A binder for this site, on a winged helix-turn-helix domain-containing protein from Gemmiger, faces a mixed surface. It has to cover nonpolar leucines, alanines and prolines while accommodating nearby glutamines and arginines, which need water or hydrogen-bonding partners.

Target: MLPTQTECPLQYADIELWPDGRTLQHGVPVALSPTERALLAAFILQAGRALSRRQLLAQVWGVAGGLRTRTVDIHVNHLRRKLGPGLRLVTVFGVGYRLEREG

Starting nanobody: QVQLQESGGGLVQPGGSLRLSCAASGDIPSNVFDGWYRQAPGHQRELVAVKNSDGGTMYTESVKGRFTISRDNARKMVYLQMNSLKPEDTAVYYCNAILFDRGSGNGYLYFYWGQGTQVTVSS

Folding the sequences together gives this model.
């Protein structure tokens, strides 16, 4: 019996991240890579909190320390492109990125 | 595999307090996000509080200042201290763990939910 593991998505605005791997926006599937899904989940779970590139590397890629890389920026750009302005993912200058809270 | 079990729900008068507990069993990696969600009758499940492994917390606006999420790593426990309870806090409360597992072919995310504990706030 699997009472709730597959029934509740992570949700932000009209975006849904389902445990079975689907990402929907306004009910329409959006193709995200595994890393894009993980990055999006990290932002939704911490909506309203500015997250540094170091924090995101550790949480999503499992990389500790001060590794210099553009991989976070690249994936943020992919999310913005694929999900559009409904994903209110802003750059916080000098800090990193923040997904704005709903409402 | 991770298993979560909630306890501490019940019936309480407005203005009262409850402390919910979530016991986790199994092998729990350090990159877990712990959260509490709630679902009132006729509503979708909503996020209440999140605590990540680096100590950062987030709360939905309606509970800020009243609810506190905490973690006891030695006991593998996550708590939700609920103070100044209101009738609108009535719901089934679920603890949640989200794991980033890069060895999985299923998009690096596993969602684990407890079975829920009822909180009823009535005058």
């Amino acid at each position: 019996m699997l009472p709730t593991q597959t029934e509740c998505p992570l949700q932000y605005a009209d975006i849904e991240l389902w445990p079975d791997g689907r990402t929907l926006q306004h009910g329409v599937p959006v193709a995200l890579s595994p890393t894009e899904r993980a990055l999006l989940a990290a932002f939704i779970l911490q909506a309203g909190r500015a997250l540094s590139r170091r924090q995101l590397l550790a949480q999503v890629w499992g990389v500790a320390g001060g590794l210099r890389t553009r991989t976070v920026d690249i994936h943020v750009n992919h999310l913005r492109r694929k999900l559009g302005p409904g994903l209110r993912l802003v750059t916080v200058f000098g800090v990193g990125y923040r997904l704005e809270r709903e409402g | 595999q991770v298993q979560l079990q909630e306890s501490g729900g019940g019936l309480v008068q407005p203005g009262g307090s409850l402390r919910l507990s979530c016991a986790a069993s199994g092998d729990i990696p350090s990159n877990v996000f712990d959260g509490w969600y709630r679902q009132a009758p006729g509503h979708q499940r909503e996020l209440v509080a999140v605590k990540n492994s680096d100590g950062g917390t987030m709360y939905t606006e309606s509970v800020k200042g009243r609810f506190t999420i905490s973690r006891d790593n030695a006991r593998k426990m996550v708590y939700l201290q609920m103070n100044s309870l209101k009738p609108e806090d009535t719901a089934v409360y679920y603890c949640n763990a989200i794991l980033f597992d890069r060895g999985s072919g299923n998009g690096y995310l596993y969602f684990y939910w407890g079975q829920g504990t009822q909180v009823t706030v009535s005058s």

All structures and binding effects here are computed, and none is measured. Numbering is sequential rather than by antibody convention. Each design modifies the reference, the best design so far, in its binding loops (CDR1 to CDR3).

## Design 1: V50L and R102S

V50 in CDR2 grazes target L45, while R102 in CDR3 packs against target V60 and W61 and hydrogen-bonds to their backbone. Is V50L with R102S an upgrade?

Result: No, it's a predicted sideways move. L50 meets target L45 and S102 keeps target W61, so added packing may offset the lost hydrogen bonds. The reference stays.

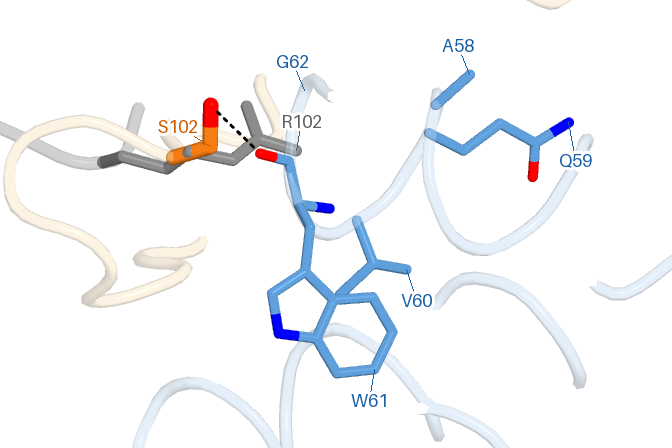
R102S near target V60 and W61, with the old side chain gray, the new orange and target residues blue. Throughout, dashed lines are the polar contacts of just the one model drawn; the text goes by what most predictions agree on, which may be fewer bonds.

## Design 2: L109Y and F111N

In CDR3, L109 rests on target R37, A38 and A41, and F111 on target L10 and P19. Would L109Y with F111N leave binding unaffected?

Result: No, predicted binding drops sharply, with no reliable pose. Tyrosine may crowd the helix, or asparagine may suit its nonpolar neighbors poorly.

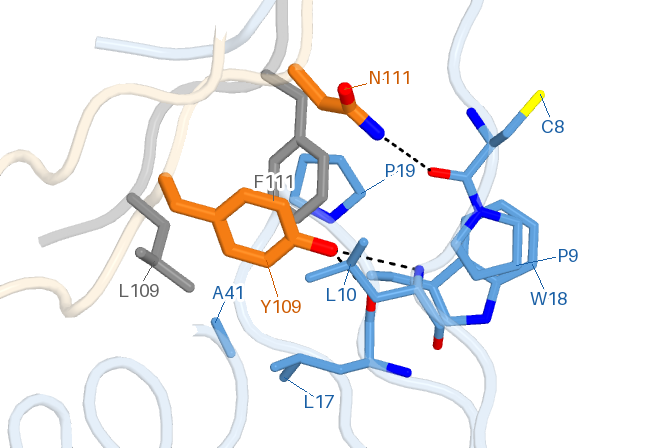
L109Y and F111N with target L10, P19 and A41.

## Design 3: N106D and F111I

N106 in CDR3 has no stable contact, while F111 covers target L10 and P19. Is the N106D, F111I variant predicted to bind better?

Result: Yes, predicted far better, and it becomes the reference. I111 adds target L17 to those contacts, while D106 only brushes target P34. A branched side chain plausibly fits between the leucines better than a flat ring, though neither substitution is tested alone.

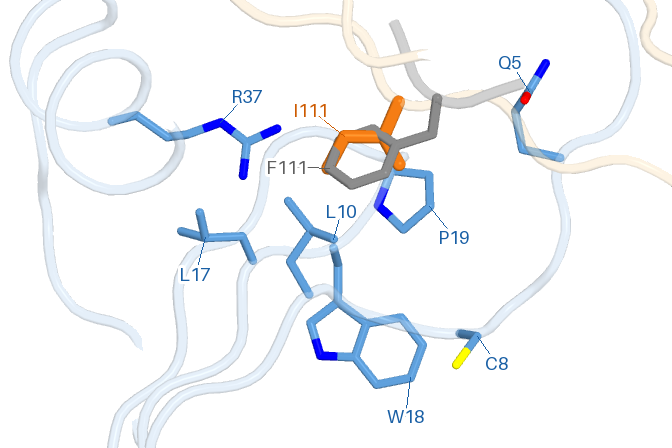
F111I among target L10, L17 and P19.

## Design 4: N31D and L109F

N31 in CDR1 hydrogen-bonds to the backbone of target Q59, and L109 sits against the helix at target A38. Is N31D with L109F an upgrade?

Result: No, it's a large predicted downgrade, without a dependable pose. Aspartate's side chain cannot donate a hydrogen bond, and phenylalanine may be too bulky.

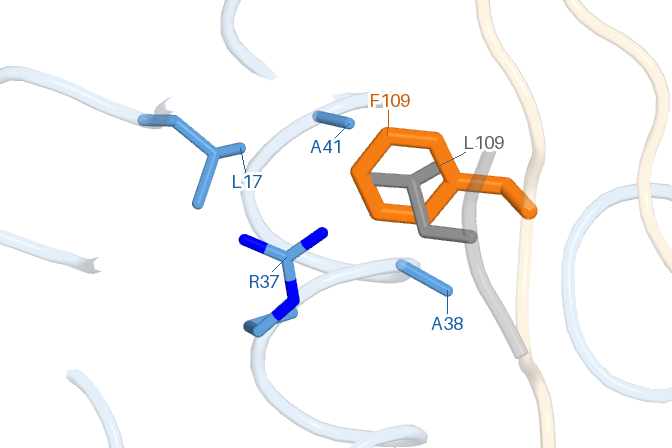
L109F beside target R37, A38 and A41.

## Design 5: F33K and L109N

F33 in CDR1 lies across target L45, Q46 and Q59, and L109 touches target R37, A38 and A41. Would F33K with L109N leave binding unchanged?

Result: No, computed binding falls steeply, and the pose is uncertain. Making two nonpolar contacts polar probably raises the cost of shedding water.

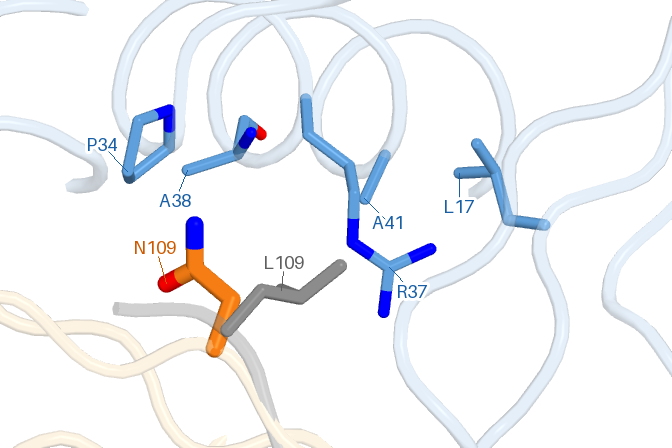
L109N laid onto the reference pose, near target R37, A38 and A41.

## Design 6: F100M and I111N

F100 in CDR3 contacts target A38, A42 and V60, and I111 contacts target L10, L17 and P19. Is the F100M, I111N variant the better binder?

Result: No, predicted far worse, with no settled pose. Binder N111 also appears in design 2, making it the likelier culprit.

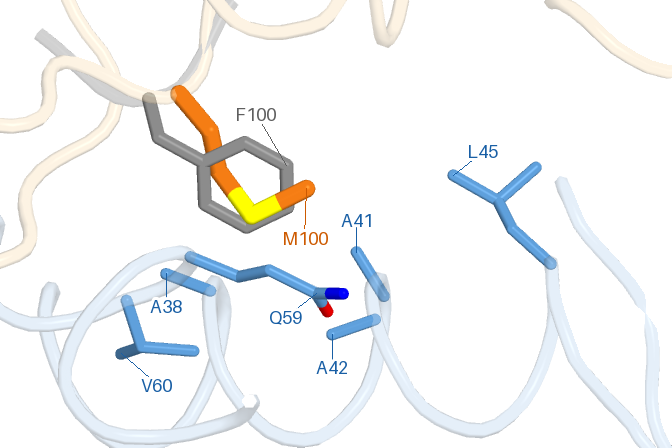
F100M facing target A38, A42 and V60.

## Design 7: I111L and Y112D

I111 occupies the patch around target L17, while its neighbor Y112 has no lasting contact. Is I111L with Y112D an upgrade?

Result: No, the prediction is a sideways move, so the reference stays. The pose shifts and neither new residue holds a contact. Gains elsewhere may compensate: binder Y37 reaches target C8, and binder V50 and M58 reach target L45.

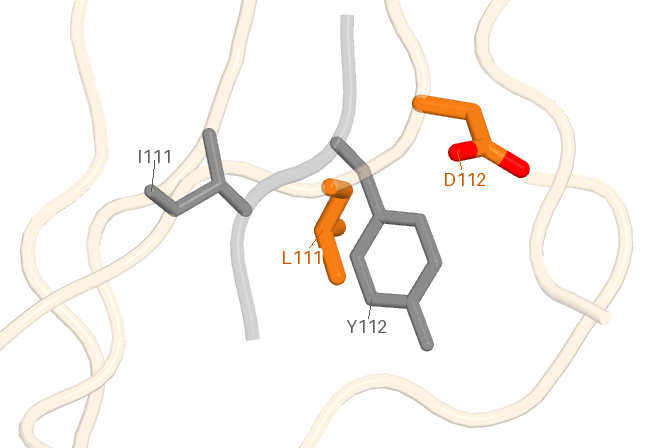
I111L and Y112D, with the reference laid onto the new pose.

## Design 8: N52S and I111N

N52 in CDR2 hydrogen-bonds to target Q46, and I111 covers target L10, L17 and P19. Would N52S with I111N leave binding unaffected?

Result: No, predicted binding drops heavily, and no clear pose emerges. Serine may be too short, but a third setback with N111 suggests that its patch disfavors polar groups.

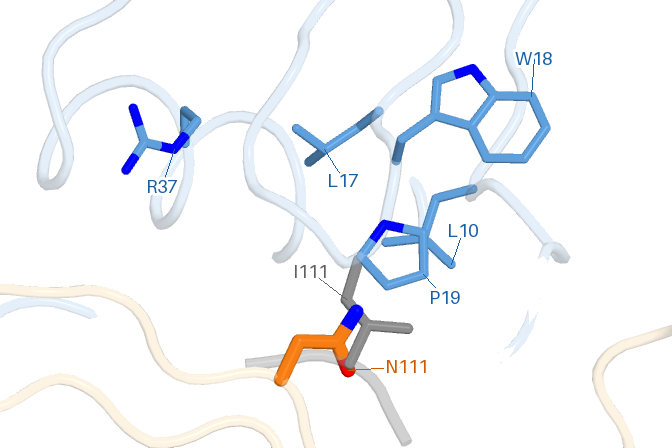
I111N among target L10, L17 and P19.

## Design 9: F33N and Y108F

F33 touches target L45, Q46 and Q59. Y108 in CDR3 meets target P34, A38 and V60, hydrogen-bonding to the valine's backbone. Is the F33N, Y108F variant the better binder?

Result: No, predicted much worse, with no trustworthy pose. Losing either the F33 ring or the Y108 hydroxyl could be responsible.

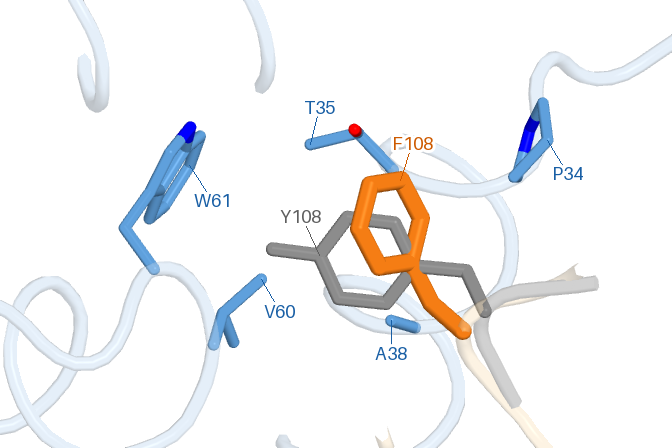
Y108F near target P34, A38 and V60.

## Design 10: I98V and F100M

In CDR3, I98 contacts target L10 and L45, and F100 contacts target A38, A42 and V60. Is I98V with F100M an upgrade?

Result: Yes, it's a predicted upgrade, and both carry forward. The pair keeps those contacts, and M100 adds target A41. Flexible methionine may follow the helix more closely, although V98 could contribute too. This also points to I111N as the trouble in design 6.

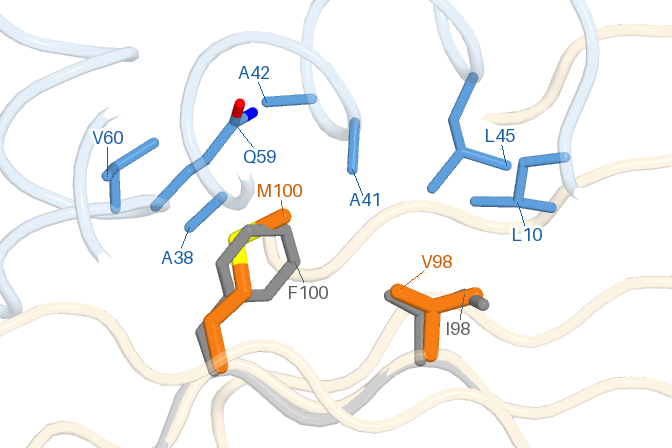
I98V and F100M with target L10, A38, A41 and L45.

## Design 11: F33M and M100Q

F33 leans on target L45, Q46 and Q59, and M100 on target A38, A41, A42 and V60. Would F33M with M100Q leave binding unchanged?

Result: No, expected binding falls sharply, leaving the pose unresolved. Glutamine is roughly methionine's size, so its polarity is one suspect, and the missing ring is another.

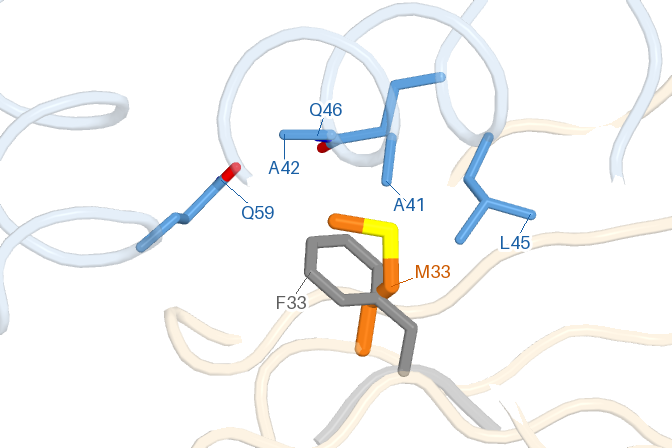
F33M beside target L45, Q46 and Q59.

## Design 12: N31S and M58Y

N31 hydrogen-bonds to target Q59, and M58 in CDR2 rests on target Q46. Is the N31S, M58Y variant the better binder?

Result: No, predicted far worse. Neither new residue holds a contact. Binder F33 gains target A42, but binder V98 and M100 lose packing, suggesting that the disturbance spreads to CDR3.

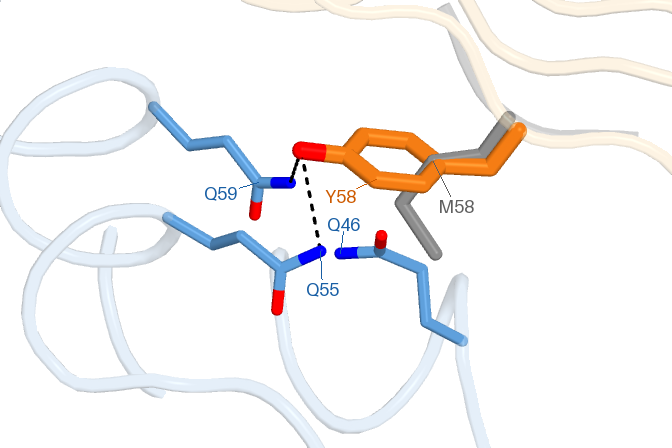
M58Y near target Q46, Q55 and Q59, with the reference laid onto the new pose.

## Design 13: M100N and L109V

M100 and L109 both cover target A38 and A41. Is M100N with L109V an upgrade?

Result: No, it's a major predicted downgrade, with no reliable pose. Two shorter side chains, one polar, probably cover these alanines poorly.

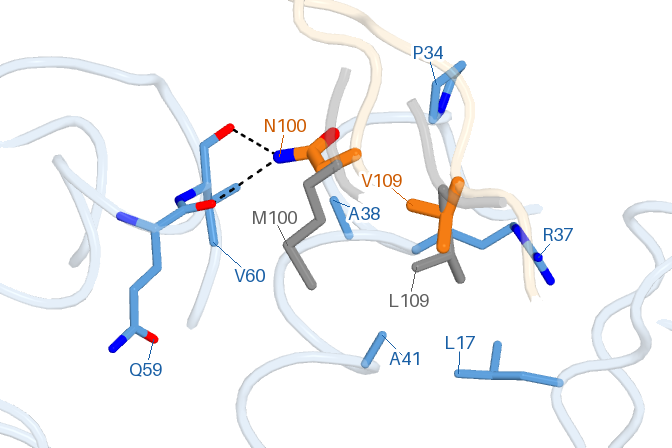
M100N and L109V around target A38 and A41.

## Design 14: F33I and L109V

F33 spans target L45, Q46 and Q59, and L109 spans target R37, A38 and A41. Would F33I with L109V leave binding unaffected?

Result: No, modelled binding drops steeply. I33 keeps only target L45, V109 keeps only target A38, and other contacts disappear too. Both remain nonpolar, so shape and reach seem to matter.

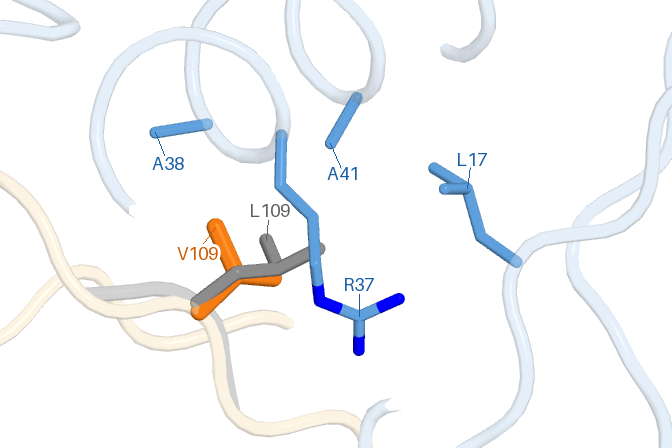
L109V beside target R37, A38 and A41.

## Design 15: N31F and D54N

N31 hydrogen-bonds to target Q59, while D54 in CDR2 skims target R49, Q55 and Q59. Is the N31F, D54N variant the better binder?

Result: No, predicted much worse, with an uncertain pose. The cause could be a ring replacing a hydrogen-bond donor, or the loss of negative charge near target R49.

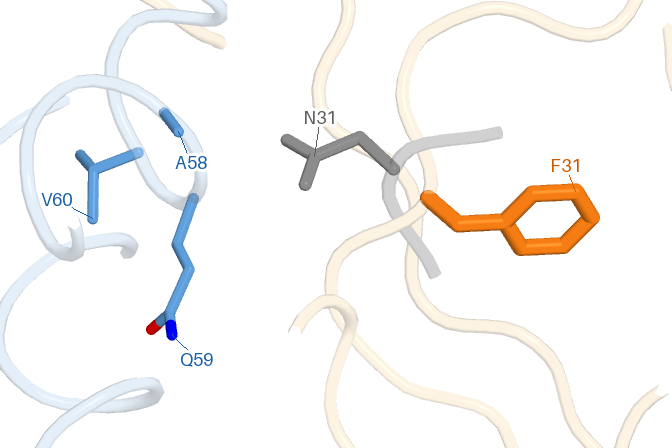
N31F near target A58, Q59 and V60.

## Design 16: G107V and L109P

G107 in CDR3 lightly touches target P34, T35, A38 and V60, and L109 contacts target R37, A38 and A41. Is G107V with L109P an upgrade?

Result: Yes, it's a predicted upgrade and the new reference. V107 packs against target T35, A38, V60 and W61, and its backbone hydrogen-bonds to that threonine. P109 retains target R37 and A38. Binder R102 gains hydrogen bonds to the backbone of target Q59 and V60, while binder N31 loses its own. Valine and proline both restrict backbone motion, so together they may hold the loop in a matching shape.

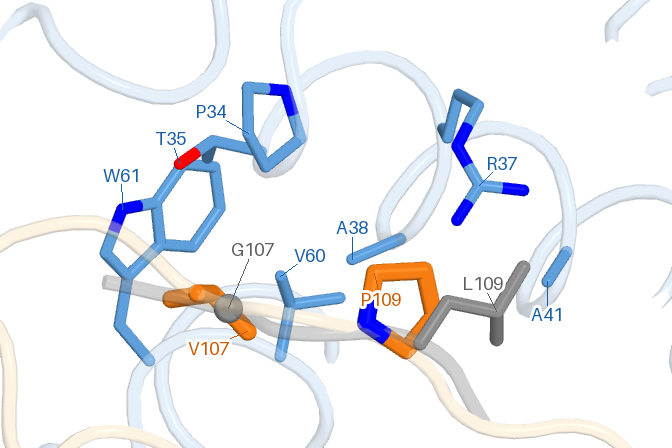
G107V and L109P with target T35, R37, A38 and W61.

## Design 17: R102G and Y112W

Besides those hydrogen bonds, R102 touches target W61 and G62. Y112 has no stable contact. Would R102G with Y112W leave binding unchanged?

Result: No, predicted binding drops. Neither new residue engages the target, and binder D106 and V107 each lose a hydrogen bond to target T35. Glycine may loosen the loop.

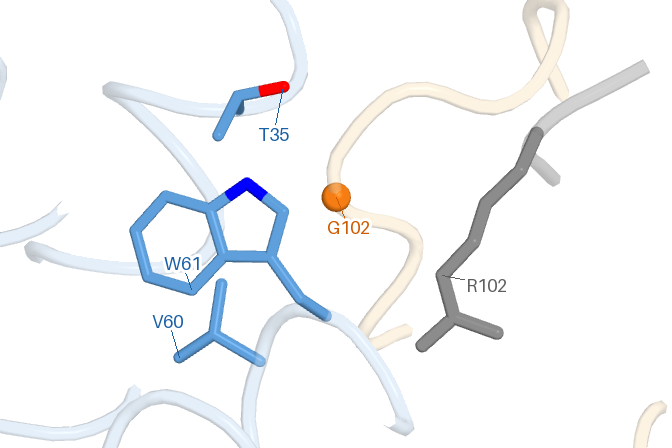
R102G near target T35, V60 and W61, with the reference laid onto the new pose.

## Design 18: G56T and T57A

In CDR2, G56 grazes target R49, and the backbone of T57 hydrogen-bonds to it. Is the G56T, T57A variant the better binder?

Result: No, predicted comparable, and the reference stays. T56 packs against target R49 while A57 loses the hydrogen bond, apparently an even trade.

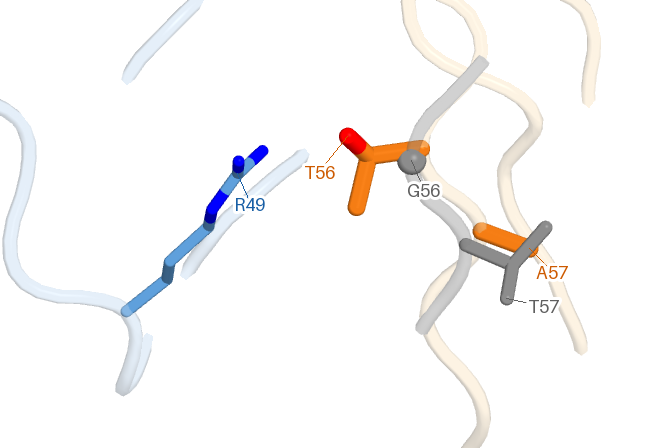
G56T and T57A beside target R49.

## Design 19: R102M and I111G

R102 hydrogen-bonds to target Q59 and V60, and I111 covers target L10, L17 and P19. Is R102M with I111G an upgrade?

Result: No, it's a large predicted downgrade, without a dependable pose. Methionine cannot replace arginine's hydrogen bonds, and glycine likely leaves the leucine patch bare.

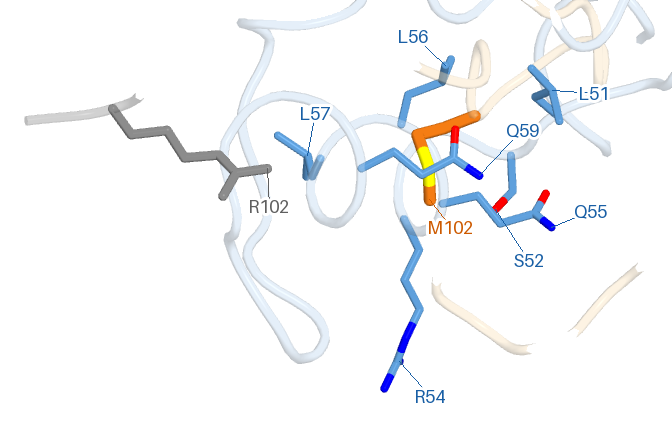
R102M laid onto the reference pose, near target Q55, L56 and Q59.

## What this target wants

The best overall is design 16, carrying I98V, F100M, N106D, G107V, L109P and F111I. It is predicted to bind far better than the start, with a confidently modelled interface.

Final nanobody: QVQLQESGGGLVQPGGSLRLSCAASGDIPSNVFDGWYRQAPGHQRELVAVKNSDGGTMYTESVKGRFTISRDNARKMVYLQMNSLKPEDTAVYYCNAVLMDRGSGDVYPYIYWGQGTQVTVSS

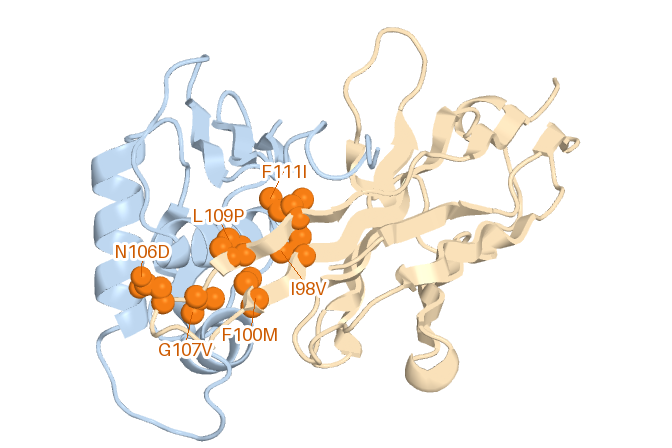
The final complex, with the target pale blue, the binder pale orange and substituted side chains as orange spheres.

The predictions favor a closely fitted, nonpolar CDR3: isoleucine at binder position 111 against target L10, L17 and P19, valine at 98 against target L45, and methionine at 100, valine at 107 and proline at 109 around target A38. In CDR1, they favor keeping the F33 ring over target L45. Hydrogen bonds surround this core, from binder D106 and V107 to target T35, binder N52 to target Q46, and binder R102 to the target backbone.

They disfavor asparagine or glycine at binder position 111, amides at 100, aromatic rings at 109, and replacing F33 or N31. Because every substitution comes paired with another, these preferences are inferences, firmest where the pattern repeats, as at binder positions 33 and 111.